# A minibinder against Solirubrobacterales ribonuclease VapC

A phenylalanine on one helix of ribonuclease VapC, from a Solirubrobacterales bacterium, lay beneath a run of hydrophobic side chains from the starting design, a helical minibinder of 79 residues. All structures and binding effects described here were inferred by computation, and none was observed experimentally.

Target sequence: MIVVDSSVWIDFLRQAGTPQESELVELAGSDHDVALTGSILTEVLRGCDSDSEAEQIGQHLLNFTVLEPESELEYLRAAQVFREARSRGVTVHGLGDLLVASACLSKDAWLLHNDRDFDNLAAVSDLKIWKPTA

Starting binder: DKFLDMIEILIILAREAKERTEKKAEKDEDPEELSVLIDVIEYLLDLLENYDYDHHHGHDHDSKEVFVAFVEFFRALLQ

Co-folded model of the target and the binder:
Amino acid sequence: MIVVDSSVWIDFLRQAGTPQESELVELAGSDHDVALTGSILTEVLRGCDSDSEAEQIGQHLLNFTVLEPESELEYLRAAQVFREARSRGVTVHGLGDLLVASACLSKDAWLLHNDRDFDNLAAVSDLKIWKPTA
Amino acid sequence: DKFLDMIEILIILAREAKERTEKKAEKDEDPEELSVLIDVIEYLLDLLENYDYDHHHGHDHDSKEVFVAFVEFFRALLQ
């Protein structure tokens, strides 16, 4: 399972030309289970210019695996992840990033991202980073 | 399947870009340049929609390479 962070979905929607964007397209055409969380879905769709655009794009994003929290313990884990990272000199600046990281750890999933906070977090946690094929 | 979802998202984005360009052409003093851009976007939409239709049987490496080429061309037009 590969969770794709909103930073990469947004790069694709903007056609930014990043390696992570190209990897997303390649993974979507592969046998890999490409996933997102409810918080990722919200973050992507809140940036749409209209309700019609959000609805249409949302229908296609919902065809990917959408992870739901296993239980309220996933939120407790997100808080634990923040405290442990901070104790090792890493501060995660977004609640969304903590929730994504907690979901990945919960599922033992890989994370494809374009957000430095995840690289910093992975250096001090069990978070697995999916690297684009060069 | 998921590859087709990526194509469909690009089709949505191209249609939105066309609509924005058409509105600019109605207000702009140089509508001829914007009209050419609209024609290019329509050509891309036709290619993406035909690619999506023809790609129904599954995914192979040649099909993905064609898709990537369309995305890169499309990206240059949506800047």
């Amino acid at each position: 399972m590969i969770v794709v962070d909103s930073s990469v979905w947004i790069d694709f929607l903007r056609q930014a030309g990043t390696p992570q964007e190209s990897e997303l397209v390649e993974l979507a055409g592969s046998d890999h289970d490409v996933a997102l969380t409810g918080s990722i879905l919200t973050e992507v769709l809140r940036g749409c210019d209209s309700d019609s655009e959000a609805e249409q794009i949302g229908q296609h994003l919902l065809n990917f695996t959408v992870l739901e929290p296993e239980s309220e313990l996933e939120y407790l884990r997100a808080a634990q992840v923040f405290r442990e990272a901070r104790s090792r000199g890493v501060t995660v600046h977004g609640l969304g990033d903590l929730l994504v990281a907690s979901a990945c750890l919960s599922k033992d999933a890989w994370l494809l991202h374009n957000d430095r906070d995840f690289d910093n977090l992975a250096a001090v946690s069990d978070l697995k980073i999916w690297k684009p094929t060069a | 399947d998921k590859f087709l979802d990526m194509i469909e998202i690009l089709i949505i984005l191209a249609r939105e870009a066309k609509e924005r360009t058409e509105k600019k052409a109605e207000k702009d003093e140089d509508p001829e340049e914007l009209s050419v851009l609209i024609d290019v976007i329509e050509y891309l939409l036709d290619l993406l929609e035909n690619y999506d239709y023809d790609h129904h049987h599954g995914h192979d490496h040649d099909s993905k390479e064609v898709f990537v080429a369309f995305v890169e061309f499309f990206r240059a037009l949506l800047q």

That phenylalanine, target F12, belonged to a nonpolar patch with W9, L24, A28 and F64. The binder's first helix crossed this patch and target H60, while its third helix reached target V25, Q15 and E21. Each trial applied substitutions to the running best, initially the starting design, and was compared with it.

## The first helix over F12 and H60

Trial 1 combined K2→R and M6→Q, and predicted binding was much weaker. Binder K2 had rested against target A28, N63 and F64, and M6 had reached into the nonpolar patch. The variant could not be placed reliably on the target. A polar amide in that patch was a plausible cause, although the arginine may have contributed.

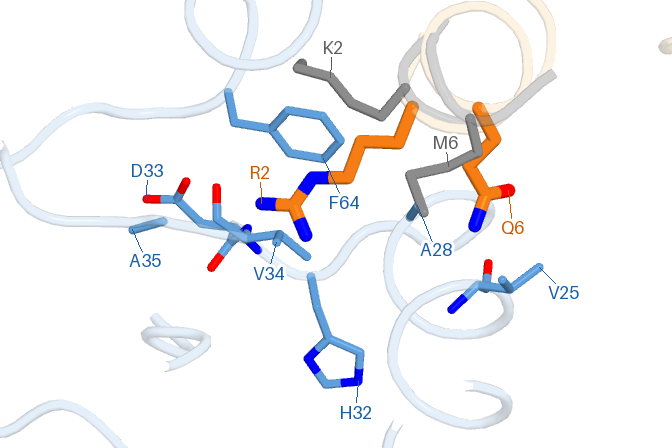
K2→R and M6→Q laid onto the earlier pose near target A28, V34 and F64, with old side chains gray, new ones orange and target residues blue. In every panel, a dashed line is a polar contact in that particular model; the text follows the consensus of the predictions, so the two can differ.

In trial 2, D5→N was predicted to impair binding. The binder's aspartate had hydrogen-bonded to target H60 and N63 and touched F64; with asparagine, the binding geometry became uncertain. The amide is similar in size but uncharged, and it swaps an acceptor for a donor, which may have suited these partners less well.

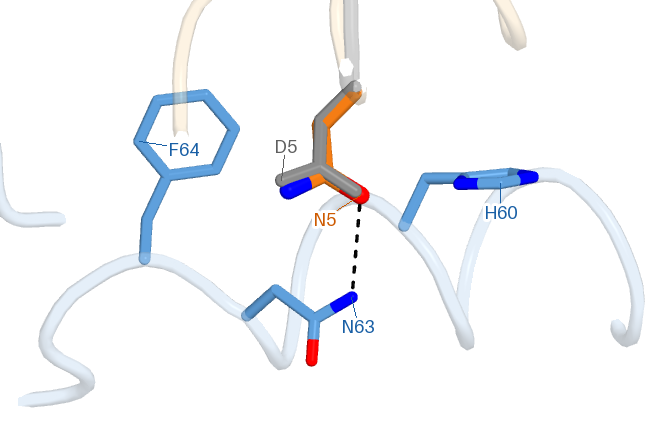
D5→N beside target H60, N63 and F64.

M6→Y with K64→R, in trial 3, was predicted to be strongly deleterious. No dependable model of the complex emerged. A rigid tyrosine may have been too bulky for the space that methionine filled among target W9, F12 and L24. However, binder K64 had hydrogen-bonded to the backbone of target G29, and its replacement could also have mattered.

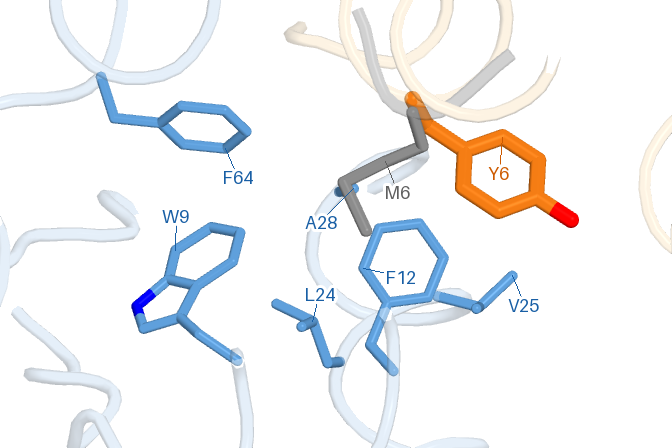
M6→Y among target W9, F12, L24 and F64.

Trial 4 paired E8→L with L10→H, and predicted affinity was lower. Binder E8 had leaned on target H60 and binder L10 on target F12, but the new contacts could not be established. Either removing an acid beside the histidine or making a neighbor of F12 more polar might have been responsible.

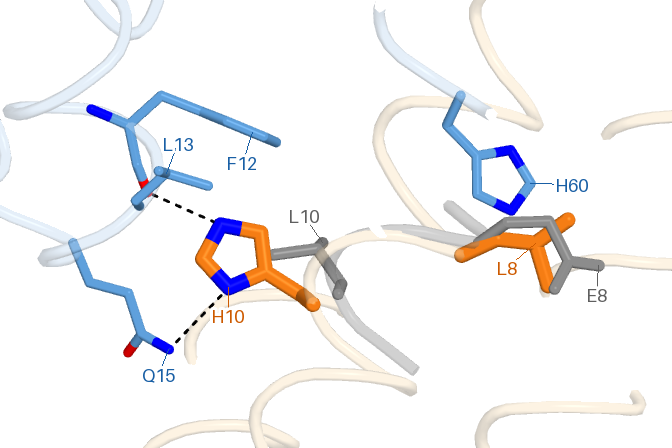
E8→L and L10→H near target F12, Q15 and H60.

## The two ends of the first helix

Trial 5 introduced K2→Q and F3→L, which together were predicted to improve binding. Binder Q2 stayed against target A28 and F64, added contact with V34, and hydrogen-bonded to the backbone of H32 and V34. Binder L3 touched target G29 as the phenylalanine had, though its backbone hydrogen bond to A28 was absent from this model. Binder K64 traded its bond to G29 for a salt bridge with target E26.

Glutamine can both donate and accept hydrogen bonds, so it plausibly suited the exposed backbone, but neither substitution was tested alone. Both entered the running best.

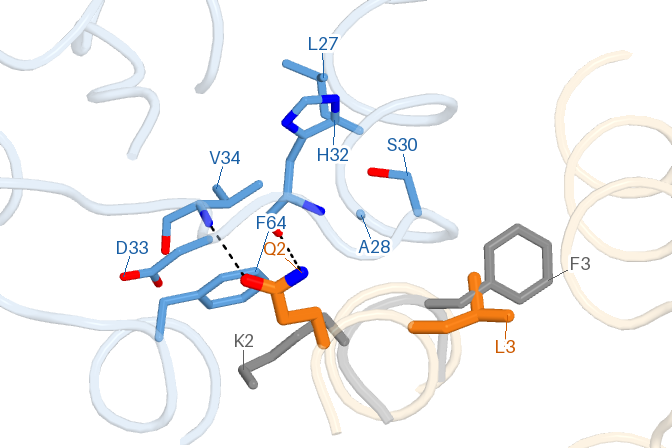
K2→Q and F3→L near target A28, H32, V34 and F64.

Trial 6 reversed a charge with E16→K and was predicted to be neutral. The binder's glutamate had sat close to the like charge of target E53, whereas lysine formed salt bridges with both D49 and E53. Exposed charge pairs compete with water, which may explain why the better match brought no gain. The running best kept E16.

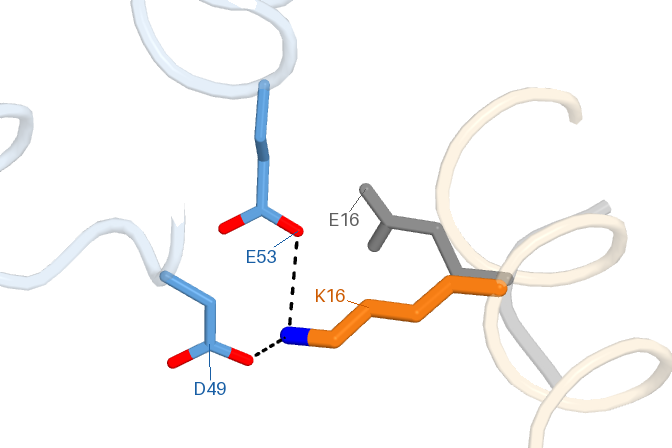
E16→K beside target D49 and E53.

## The third helix along V25

With V40→E and V71→M in trial 7, predicted binding was stronger. Binder position 40, on the second helix, made no lasting target contact with either side chain. Binder V71 had only grazed target Q15 and V25, but the longer methionine settled against F12, E21 and V25. Binder F67 also reached target F12, and binder R75 regained a hydrogen bond to the backbone of Q15. Binder M6 and K64 lost touch with target A28 and G29, respectively.

Fuller coverage of F12 and V25 was the likelier explanation, though an indirect effect of E40 could not be excluded. Both substitutions were carried forward.

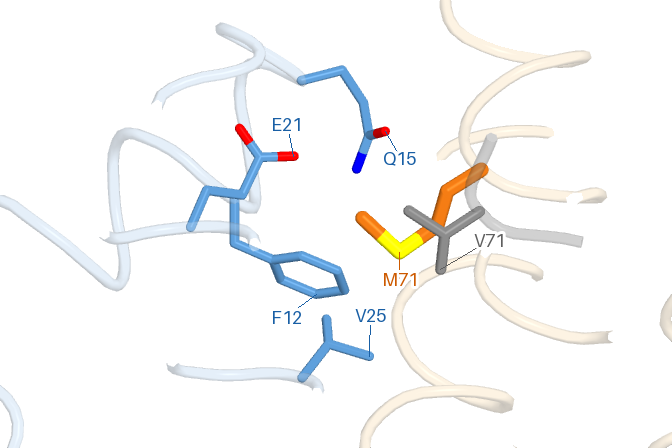
V71→M among target F12, Q15, E21 and V25.

Trial 8, D5→H with F67→T, was predicted to impair binding severely. Binder D5 had bonded to target H60 and N63, and F67 had covered target F12 and V25. The variant had no trustworthy placement. Histidine may have crowded the polar site, threonine may have left nonpolar surface uncovered, or both.

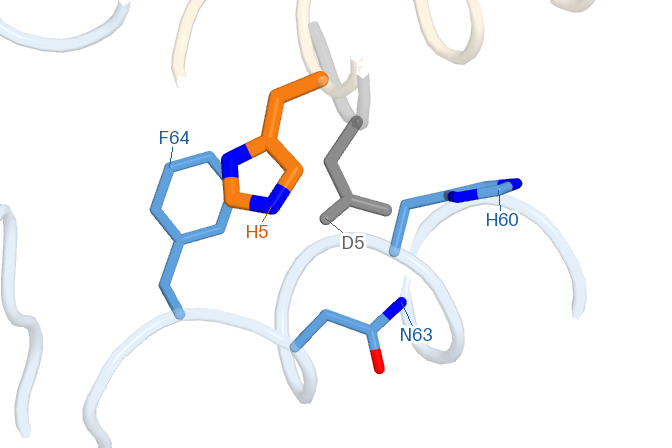
D5→H laid onto the earlier pose beside target H60, N63 and F64.

In trial 9, K64→A was predicted to be beneficial. The binder's alanine still touched target E26 but gave up the lysine's salt bridge, while binder V68 gained contact with target V25. A small, helix-favoring residue may have let the third helix sit more snugly, outweighing an exposed charge pair. A64 joined the running best.

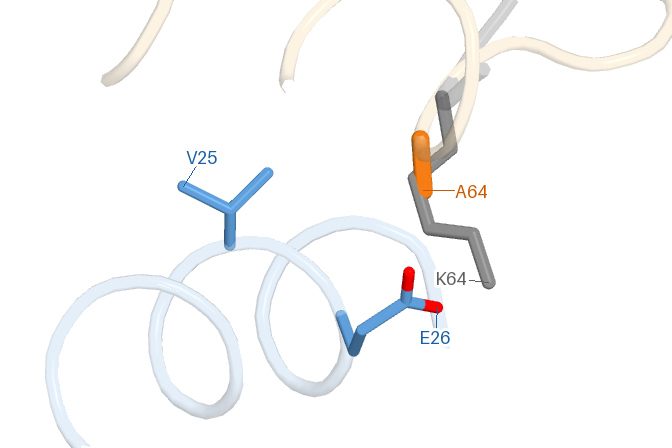
K64→A beside target V25 and E26.

## The nonpolar patch and its polar border

Trial 10 tested M6→L, and predicted affinity was essentially unchanged. Leucine kept the methionine's contacts with target W9, F12, L24 and F64 and added V25 and A28. Elsewhere, binder L10 and A64 gained contact with target Q15 and V25, but binder R75 lost its hydrogen bond to Q15 and its salt bridge with E21. The patch appeared to accept either medium-sized hydrophobic side chain, and M6 was retained.

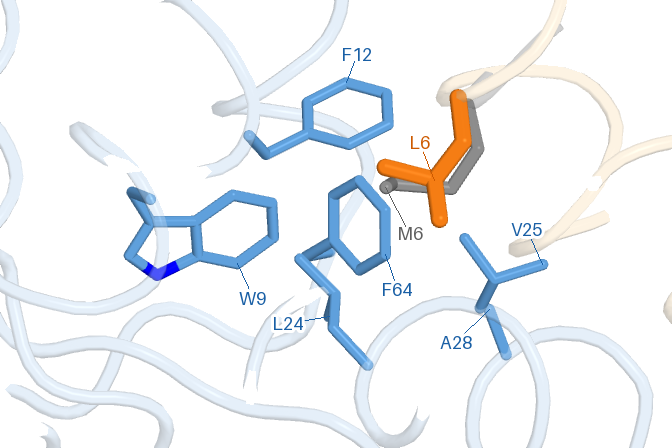
M6→L among target W9, F12, L24, V25, A28 and F64.

For D5→S with E42→A, in trial 11, predicted binding was weaker. The binder's serine kept the hydrogen bond to target N63 and still touched H60 and F64, but no longer bonded to H60. Binder I9 picked up target L61, and binder position 42 had no persistent target contact before or after. The missing bond could have mattered, as could an effect of A42 on the binder itself; the trial did not separate them.

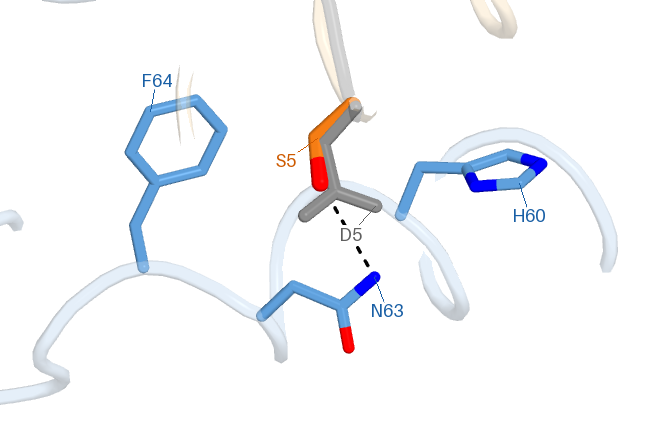
D5→S beside target H60, N63 and F64.

Trial 12 combined L10→I and L78→Q, and predicted affinity was far lower. Binder L10 had only brushed target F12 and Q15, and L78 had rested on Q15. The variant's position on the target was unresolved, and such modest contacts did not explain so large a loss. Disturbed packing between the binder's own helices was one possibility.

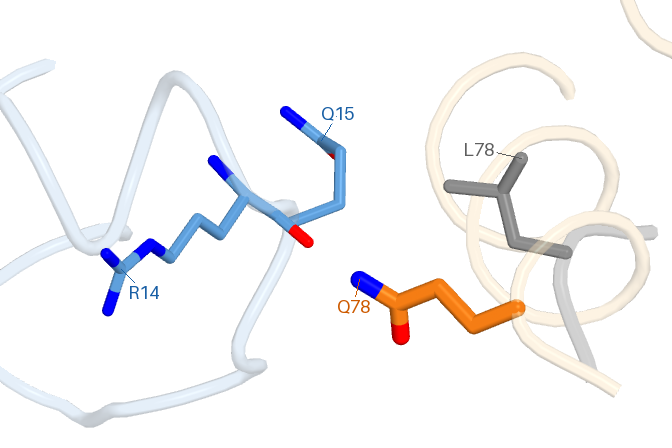
L78→Q laid onto the earlier pose near target R14 and Q15.

D5→N returned in trial 13 alongside L10→K, and the pair was predicted to be highly deleterious. This time binder N5 kept the hydrogen bonds to target H60 and N63. Binder K10 lay against target F12 and bonded to its backbone, while binder L78 lost contact with Q15. The contacts alone did not account for the drop. Asparagine had already been unfavorable by itself, and a charge beside the nonpolar patch may have added a cost.

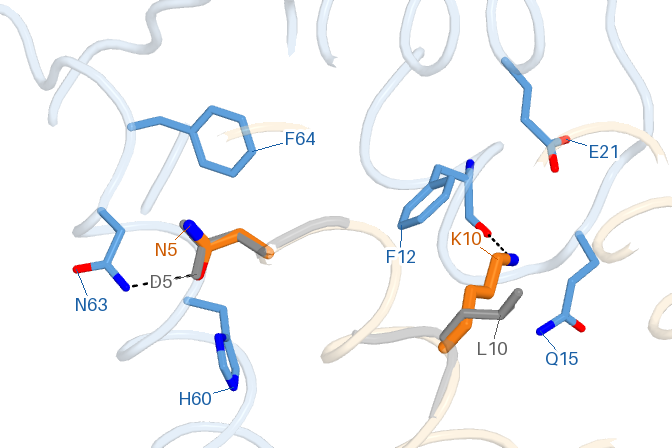
D5→N and L10→K near target F12, Q15, H60 and N63.

Trial 14 joined D5→S with M6→L and left predicted binding about the same. Binder S5 again bonded to target N63 but not H60, and L6 again extended to V25 and A28. Binder I9, L10 and A64 gained contact with target L61, Q15 and V25, respectively. Against this, binder M71 and R75 lost interactions with target E21, and L78 left Q15. The bond to H60 thus seemed dispensable in this setting. Neither substitution was kept.

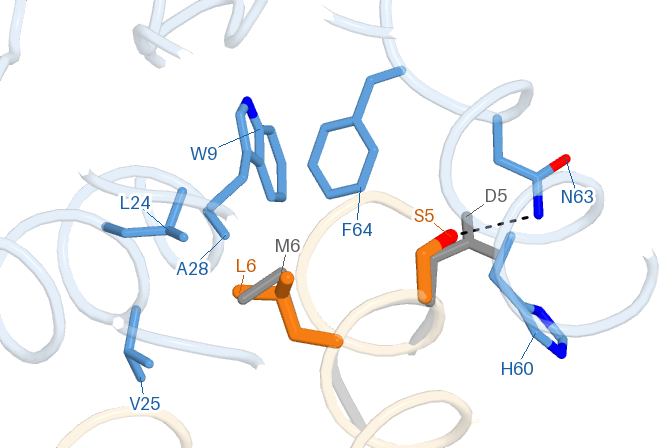
D5→S and M6→L near target W9, L24, A28, H60 and N63.

In trial 15, D5→S with F67→L was predicted to be neutral. Serine behaved as before, and binder L67 kept target V25 but fell short of F12, which binder L10 now touched. Binder Q2 added a hydrogen bond to the backbone of target A28 and binder A64 reached V25, while binder R75 lost its bonds to Q15 and E21. An aromatic ring at position 67 was apparently not essential here. The running best stayed as it was.

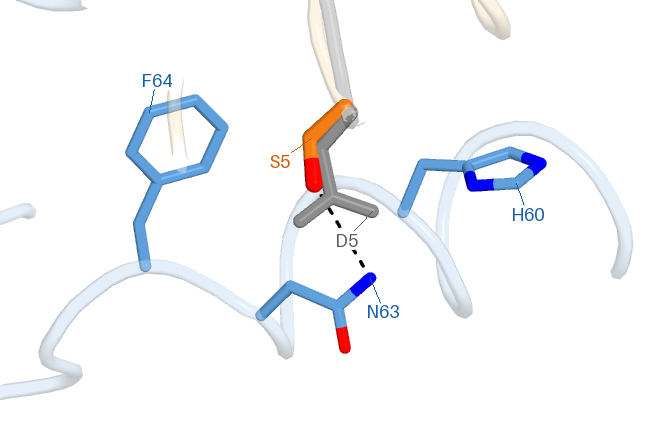
D5→S next to target H60, N63 and F64.

## The side chains around F12

Trial 16 made M6→T and F67→N, and predicted binding was far weaker. Binder M6 and F67 had both touched target F12, from different helices, and the variant gave no credible bound arrangement. Shorter, more polar side chains probably covered the patch poorly, though their separate effects were unknown.

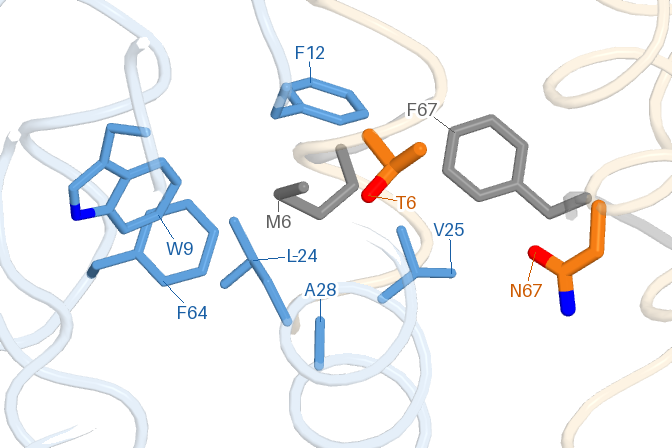
M6→T and F67→N laid onto the earlier pose near target W9, F12, L24 and V25.

I9→F, in trial 17, was predicted to impair binding. The binder's isoleucine had touched target F12 and H60, and phenylalanine added L13, I57, L61 and F64. Binder M6, I12 and A64 also gained contacts. However, binder Q2 lost its bond to the backbone of target H32, binder M71 left E21, and binder L78 left Q15. The larger ring may have shifted the binder at the expense of the interface's edges.

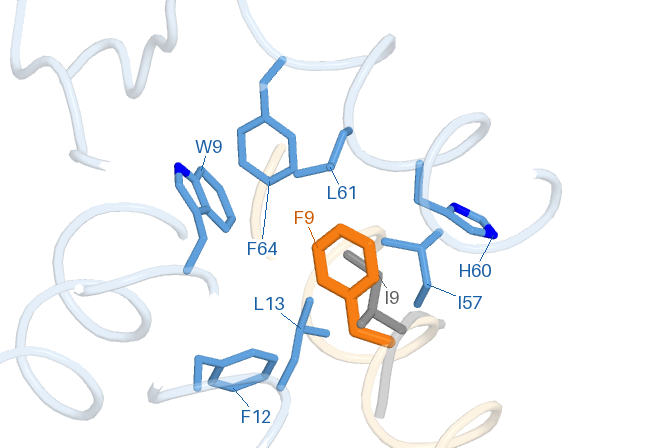
I9→F among target F12, L13, I57, H60, L61 and F64.

Trial 18 paired I9→Y with L13→F, and predicted affinity was much lower. Binder I9 had lain against target F12 and H60, and binder L13 against the target's own L13. The complex could not be modelled with confidence. Crowding by aromatic rings would fit this result and that of I9→F, although L13→F was never tested alone.

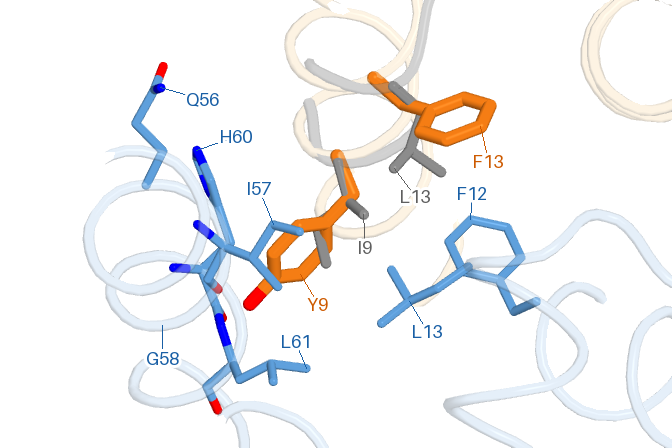
I9→Y and L13→F laid onto the earlier pose near target F12, L13, I57 and H60.

## What the target wants from a binder

The best design overall came from trial 9 and carried K2→Q, F3→L, V40→E, K64→A and V71→M. Its interface was modelled confidently, and its predicted binding was much stronger than that of the starting design.

Final binder: DQLLDMIEILIILAREAKERTEKKAEKDEDPEELSVLIDEIEYLLDLLENYDYDHHHGHDHDSAEVFVAFMEFFRALLQ

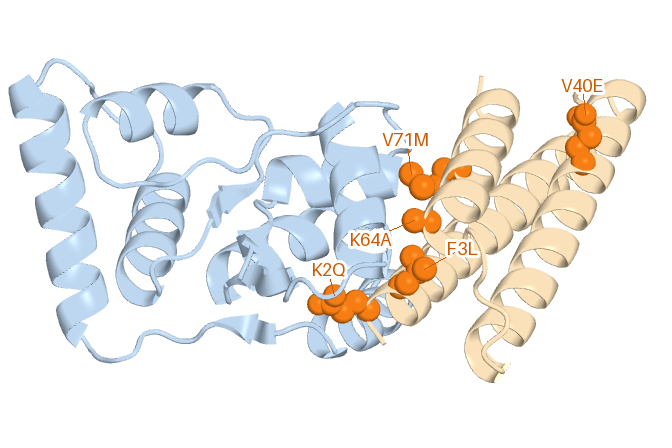
The final complex, with the target pale blue, the binder pale orange and side chains that differ from the start as orange spheres.

The predictions favored hydrophobic coverage of target F12 and V25 and the adjoining W9, L24 and F64. On the binder, this meant methionine or leucine at position 6, isoleucine at 9, phenylalanine at 67 (with leucine tolerated alongside S5) and methionine at 71, which arrived together with E40.

Around that patch, they favored binder Q2, introduced with L3, against the backbone of target H32 and V34, and a small alanine at binder position 64. Aspartate was the safest choice at binder position 5, facing target H60 and N63; serine was tolerated in some combinations. Binder R75 and L78 covered target Q15, although R75's polar bonds could be lost with little predicted change.

The predictions argued against asparagine at binder position 5 and aromatic rings at 9. They also disfavored polar residues or tyrosine at 6, polar residues at 67, and replacing L10 or L78, though all of these were tested only in pairs. Extra contacts did not guarantee higher predicted affinity, and neither did salt bridges to target E26, D49 or E53.